Substitutions in an antibody Fv against a conserved bacterial protein

The starting design was an antibody Fv, made of heavy-chain (HC) and light-chain (LC) variable domains, that sat mainly against the C-terminal loop of its target, a conserved protein from bacteria. All structures and binding outcomes described here were predicted by a model, and none was measured.

Target sequence: MGCMSETTVTKNDQQSRYEAYIGGELAGFAEFRREGDVIVMPHTETFEAFSGKGVGSALARFALDDIACQNLSVRPDCTFIKGWLDKHPDHPVNVI

Starting design: VH: EVQLVQSGAEVKKPGESLKISCKGSGYDFAKKWVGWVRQMPGKGLEWMGIIYSEMNIIRYSPSFQGQVTISADKSISTAYLQWSSLKASDTAMYYCARQVIREGRLRFFDYWGQGTLVTVSS VL: QSVLTQPPSVSGAPGQRVTISCTGSSSIFEGIGGIHWYQQLPGTAPKLLIYGNDKRASGVPDRFSGSKSGTSASLAITGLQSEDEADYYCQSNDSRTARNVFGGGTKLTVL

Backbone model:
Amino acid sequence: MGCMSETTVTKNDQQSRYEAYIGGELAGFAEFRREGDVIVMPHTETFEAFSGKGVGSALARFALDDIACQNLSVRPDCTFIKGWLDKHPDHPVNVI
Amino acid sequence: EVQLVQSGAEVKKPGESLKISCKGSGYDFAKKWVGWVRQMPGKGLEWMGIIYSEMNIIRYSPSFQGQVTISADKSISTAYLQWSSLKASDTAMYYCARQVIREGRLRFFDYWGQGTLVTVSS
Amino acid sequence: QSVLTQPPSVSGAPGQRVTISCTGSSSIFEGIGGIHWYQQLPGTAPKLLIYGNDKRASGVPDRFSGSKSGTSASLAITGLQSEDEADYYCQSNDSRTARNVFGGGTKLTVL
């Protein structure tokens, strides 16, 4: 095998979720919905086959960076996203 | 040691432009918010706006939106406050301050610059 | 036009306890942003004293304390000393917009 596969995160607006891929395979996703200037994130899922590869953290970082760059607030109803924010207190996103 | 060092005092005339600076050291400058606060002579503190330079996210107080420009150059750990045309009413002390976030929601200013006195008079 | 209201001045004698109030709208105080306090000694920059309603900043003596109840917050200073003579500001943010707001300030005089 060559170099370590990098986790790639994209935003899927049609399915209203951020998606993480490793080697072209879907490794997890974080759902969102927009309520005005607030992005609600109700559910995050990482697939067991990719356990221990930082998929959840890659999803959180990408999504929260994207929300902050749009000058929107996040409501992290999902415990994973909320827990990630607790561990990264200096992230610039506004949390509701 | 965290420090914020501001540019020196300014004496200007109405209509002139001005750009004052705030250089941070002792921490990862680009990954902390830097806010600007005005204090008019004998008056209280007024939040003007804030910047997160890693992502170039800028927020303004409604009272200052369109009146000043906030920017940063993260390669030299420096934030800026700029006027295109000064007014006598811009005479004040201007502070920069580092904002930190705790528990995802507590936003407060833990380190402050020494201030830059700006005097605008004919 | 501060949405946080403080008394313009308070005074106390050395060794006594004083409190400085900070009141505001329910939209600020029911929010999760907390109330933070700053000391500004004459001719100097502000310095953080209290954050998150009741947490002391590093190096701040325990005779400074903060509290919050309903739409009111308080900074308490016990064992008042002449060096405590300063202006004191409360600060919060609108948690929806992350906009910051300072109170009007309170001048503490030590008699």

Numbering is sequential along each chain. Target P92 lay at the centre of the site, surrounded by HC W33, Y52, M55 and I57. HC M55 and I57 also reached a nearby target helix, at D65 and A68 respectively. HC K32 formed a salt bridge with target D90, HC R59 hydrogen-bonded to target N71, and HC R107 bonded to the backbone of target P92 and V93. HC R105 lay close to the like charge of target K82. The backbones of LC S95 and R96 bonded to target N94 and S73 respectively, and LC A98 rested against target N94.

Step 1. The predicted effect of LC I32V, in CDR-L1, was neutral. The isoleucine had only grazed target V95 and I96, and the shorter valine made no lasting contact, which suggested that this light touch had contributed little. The starting design remained the parent sequence, the best so far and the basis for the next substitution.

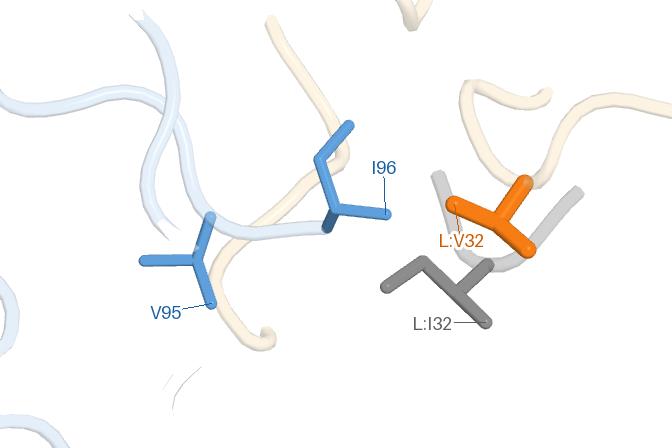
LC I32V with target V95 and I96, showing the old side chain in gray, the new one in orange and the target residues in blue. These views use one predicted model apiece and draw its polar contacts as dashes; the text counts only contacts that most of the models share.

Step 2. HC R105G, in CDR-H3, left the prediction about the same and was not kept. Glycine removed the positive charge near target K82 and had no stable contact of its own. Elsewhere, HC I57 gained packing against target C69, while HC R107 lost its bond to the target V93 backbone. Any relief from repulsion may have been offset by that loss.

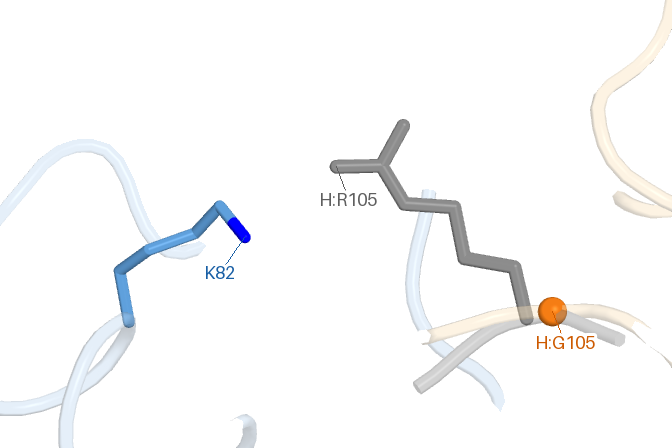
HC R105G, shown with target K82.

Step 3. HC R102T, also in CDR-H3, had a large positive predicted effect and entered the parent sequence. The arginine had made no consistent contact, and the threonine only brushed target P89. The salt bridge from HC K32 to target D90 disappeared, as did the bond from HC R107 to the target P92 backbone. These changes did not explain the gain, though a smaller, uncharged residue may have let this arginine-rich loop settle better.

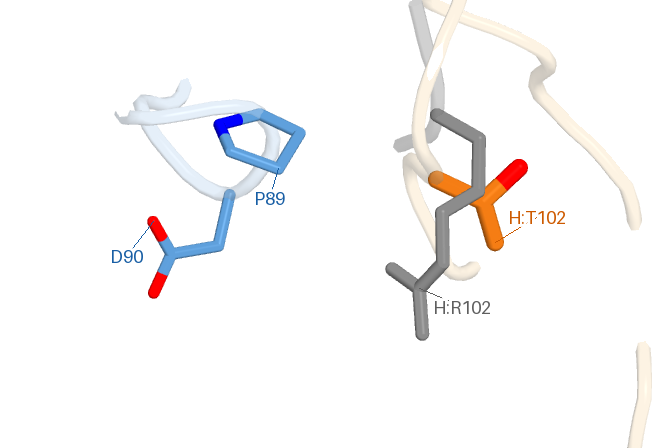
HC R102T, shown with target P89 and D90.

Step 4. For HC Y52F, in CDR-H2, the predicted effect was negative, so the tyrosine stayed. Both rings lay against target P92, and the contacts offered no reason for the difference. Since phenylalanine lacks only the hydroxyl, that group may have helped to position the ring or suited its polar surroundings.

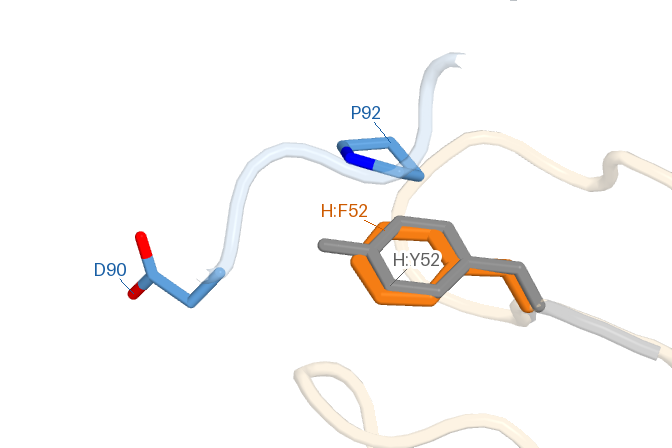
HC Y52F, shown with target D90 and P92.

Step 5. The substitution HC R105L gave a strongly negative predicted effect and was dropped. In the parent sequence, which now carried HC T102, the arginine hydrogen-bonded to the backbone of target P89, H91 and V93 and leaned on target V95. Leucine kept only the V95 contact, and a new bond from HC R107 to target N94 did not compensate. A guanidinium group can donate hydrogen bonds to several backbone carbonyls at once, whereas leucine's side chain donates none. HC R105 had lacked these bonds in the starting design, which probably explained why removing it had been harmless in step 2.

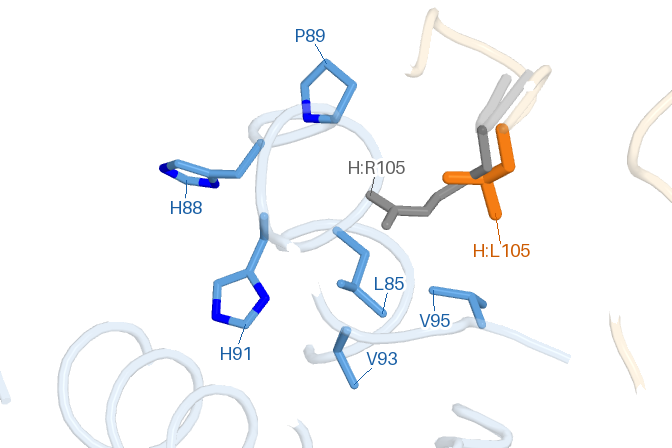
HC R105L, shown with target L85, H88, P89, H91, V93 and V95.

Step 6. LC S95M, in CDR-L3, was negative in its predicted effect and was set aside. The serine's backbone had bonded to target N94, while the methionine lost that bond and only skimmed target N94, V95 and I96. Loose contact from a nonpolar side chain was apparently a poor exchange for the hydrogen bond.

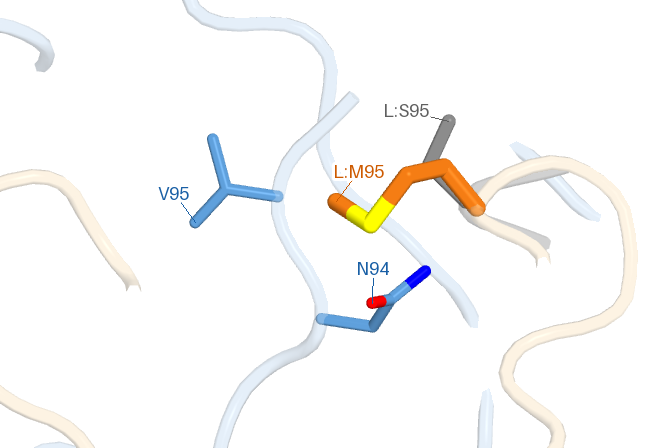
LC S95M, shown with target N94 and V95.

Step 7. With HC W33F, in CDR-H1, the predicted effect was neutral, and the parent sequence kept its tryptophan. Phenylalanine sat against target P92 as the larger ring had, while HC I101 shifted its packing from target P89 to P92. The full indole ring did not seem necessary here.

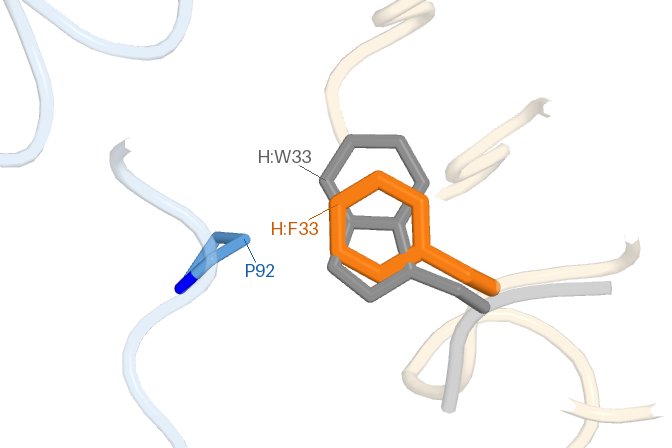
HC W33F, shown with target P92.

Step 8. HC T102K and HC R105S, made together, had a large negative predicted effect, and neither was kept. Lysine lost the threonine's faint contact with target P89. Serine gave up the arginine's bonds to the target backbone and scarcely reached target V95. Among other shifts, the HC I58 backbone lost its bond to target N71 and HC I101 left target P89, although HC K32 regained its salt bridge with target D90. Step 5 made the missing arginine a likely cause, but the lysine's share could not be separated.

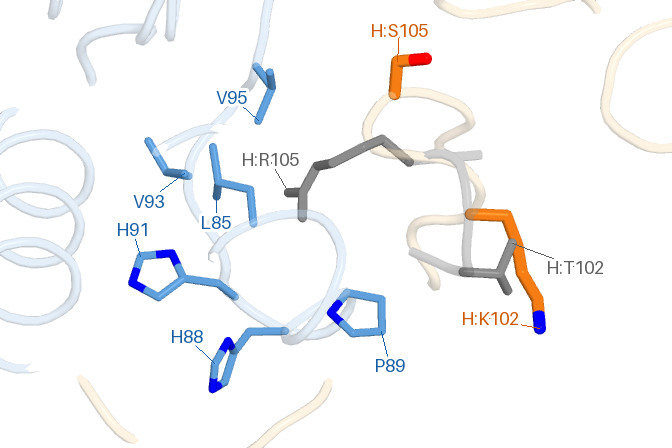
HC R105S and HC T102K, shown with target L85, H88, P89, H91, V93 and V95.

Step 9. The predicted effect of LC I32F was negative, leaving the parent sequence unchanged. The isoleucine had been in marginal contact with target V95, whereas the phenylalanine packed against I96, the target's last residue. That added contact did not account for the decline, although the bulkier ring may have been harder to accommodate in CDR-L1.

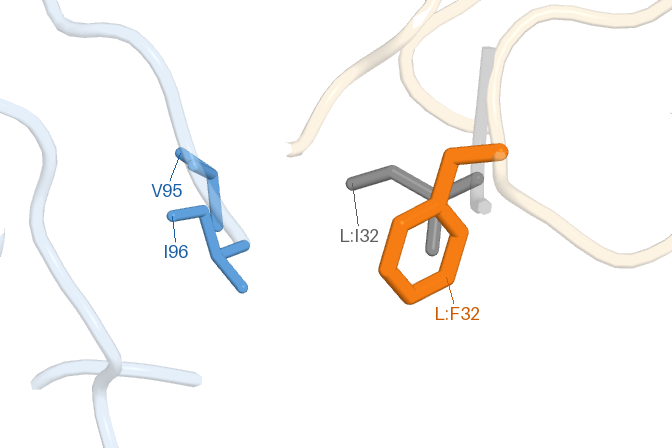
LC I32F, shown with target V95 and I96.

Step 10. HC E103R reversed a charge in CDR-H3, with a negative predicted effect, and was not carried forward. Glutamate had lightly touched target P89, and arginine made similarly slight contact with target D86 and P89 without forming a salt bridge. The contacts explained little, but another positive charge in the loop bearing HC R105 and R107 may have been unfavourable.

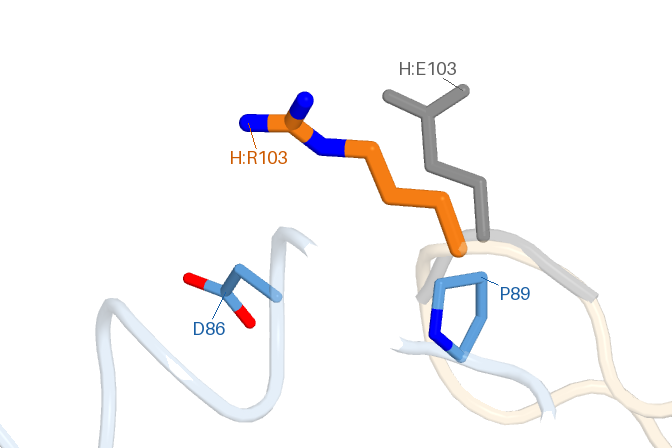
HC E103R, shown with target D86 and P89.

Step 11. Pairing HC R59Q, in CDR-H2, with HC R105W produced a negative predicted effect, and the pair was discarded. Glutamine preserved a hydrogen bond to target N71. Tryptophan lay against target L85, D86 and V95 but made none of the arginine's bonds to the target backbone. Nearby changes included the return of the salt bridge between HC K32 and target D90 and the loss of HC I101 packing at target P89. The broad ring may have partly made up for the missing bonds, though neither substitution was tested alone.

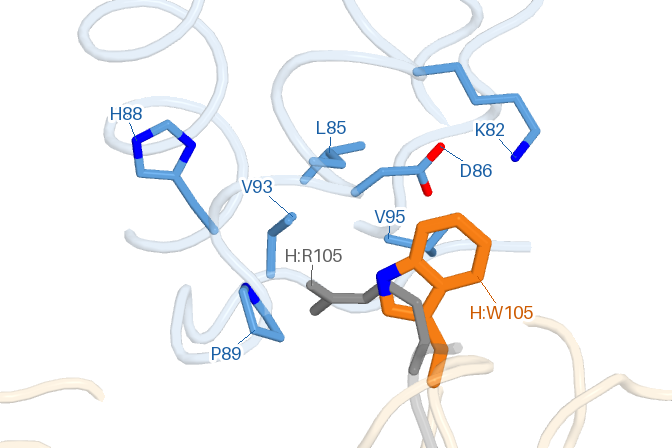
HC R105W, shown with target K82, L85, D86, H88, P89, V93 and V95.

Step 12. For LC N93Y, in CDR-L3, the predicted effect was positive, and it joined HC T102 in the parent sequence. The asparagine had not engaged the target in any lasting way, whereas the tyrosine both hydrogen-bonded to target N94 and packed against it. HC R59 also added packing and a bond to the backbone at target N71. Tyrosine's longer reach, with a flat ring and a polar tip, probably suited the amide of target N94.

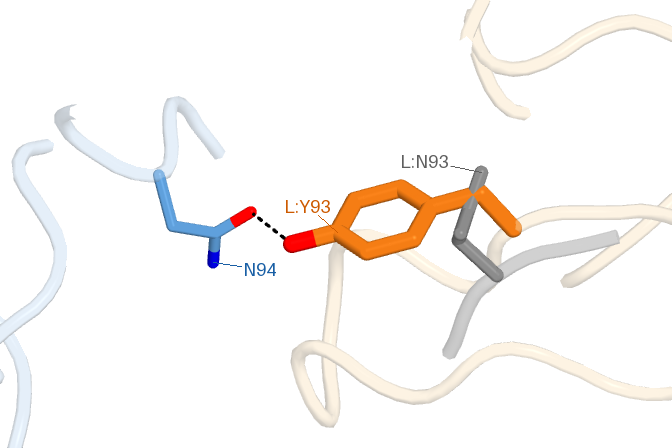
LC N93Y, shown with target N94.

Step 13. HC W33L had no appreciable predicted effect and was not adopted. Leucine lost the tryptophan's contact with target P92. Meanwhile HC R107 gained bonds to the backbone of target P92 and V93, and HC R59 lost a bond to target N71. These changes may have balanced out, and together with step 7 they suggested a tolerant position.

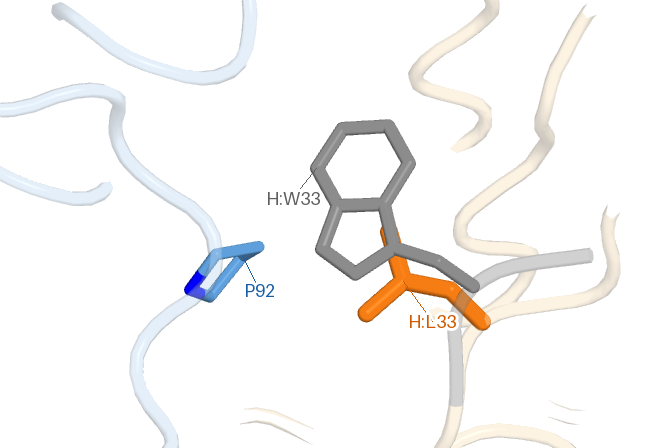
HC W33L, shown with target P92.

Step 14. When HC R59L was combined with HC R105S, the predicted effect was strongly negative, so both arginines stayed. Leucine replaced the hydrogen bonds and packing at target N71 with a glancing contact. Serine lost the bond to the target V93 backbone and the packing against target V95. HC I58 also lost its backbone bond to target N71, HC I101 left target P89, and LC A98 left target N94. Regaining the salt bridge from HC K32 to target D90 did not rescue the design. Separate anchors appeared to have loosened together, and the cost could not be divided between the substitutions.

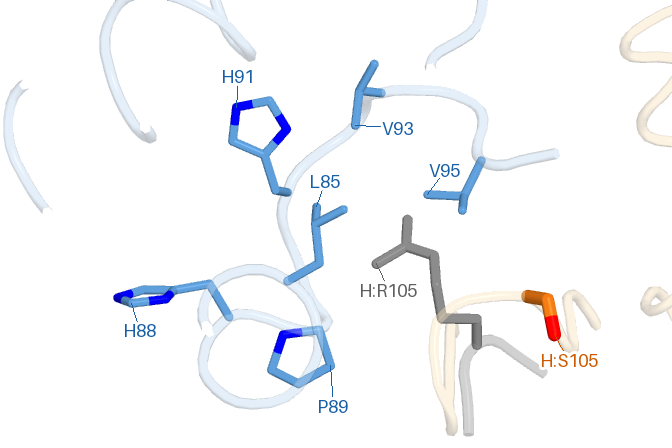
HC R105S, shown with target L85, H88, P89, H91, V93 and V95.

Step 15. HC W33F and LC S95R together had a positive predicted effect, and both were kept. Phenylalanine maintained the packing against target P92, and arginine retained the backbone bond to target N94 that methionine had lost in step 6. HC R107 gained bonds to the backbone of target P92 and V93, although it had also done so in the neutral step 13. HC W33F alone had been neutral in an earlier parent sequence, which hinted at a role for LC R95 or for the combination, but the contacts did not settle the cause.

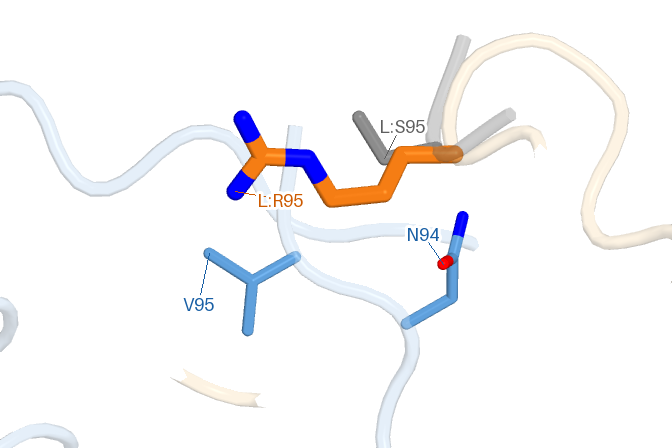
LC S95R, shown with target N94 and V95.

The best design overall came from step 15 and carried HC W33F, HC R102T, LC N93Y and LC S95R. Their combined predicted effect relative to the start was large and positive, and the interface was modelled with confidence.

Final design: VH: EVQLVQSGAEVKKPGESLKISCKGSGYDFAKKFVGWVRQMPGKGLEWMGIIYSEMNIIRYSPSFQGQVTISADKSISTAYLQWSSLKASDTAMYYCARQVITEGRLRFFDYWGQGTLVTVSS VL: QSVLTQPPSVSGAPGQRVTISCTGSSSIFEGIGGIHWYQQLPGTAPKLLIYGNDKRASGVPDRFSGSKSGTSASLAITGLQSEDEADYYCQSYDRRTARNVFGGGTKLTVL

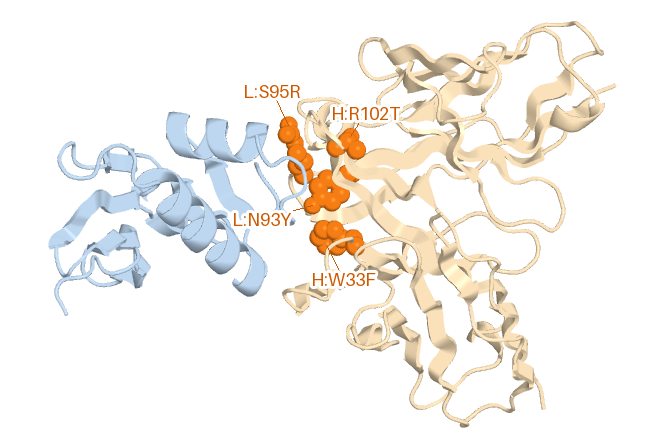
The whole final complex, with the target in pale blue, the binder in pale orange and the side chains that differ from the start as orange spheres.

Against this target, the predictions favoured a binder that enclosed target P92 in aromatic and aliphatic side chains and hydrogen-bonded to the loop around it. HC F33, Y52, M55 and I57 supplied the packing, with tyrosine preferred to phenylalanine at HC 52, while HC 33 accepted tryptophan, phenylalanine or leucine. Arginines at HC 105 and 107 supplied long hydrogen-bond donors for the backbone of target P89, H91, P92 and V93, and a small, neutral threonine was much preferred to arginine at HC 102. On the flanks, HC R59 and the HC I58 backbone held target N71, while LC Y93, LC A98 and the LC R95 backbone held target N94.

The predictions argued against replacing HC R105 once it had engaged the target backbone, placing arginine at HC 102 or 103, or introducing phenylalanine at LC 32 or methionine at LC 95. The salt bridge to target D90 appeared dispensable, as it was present in several poorer variants and absent from the best.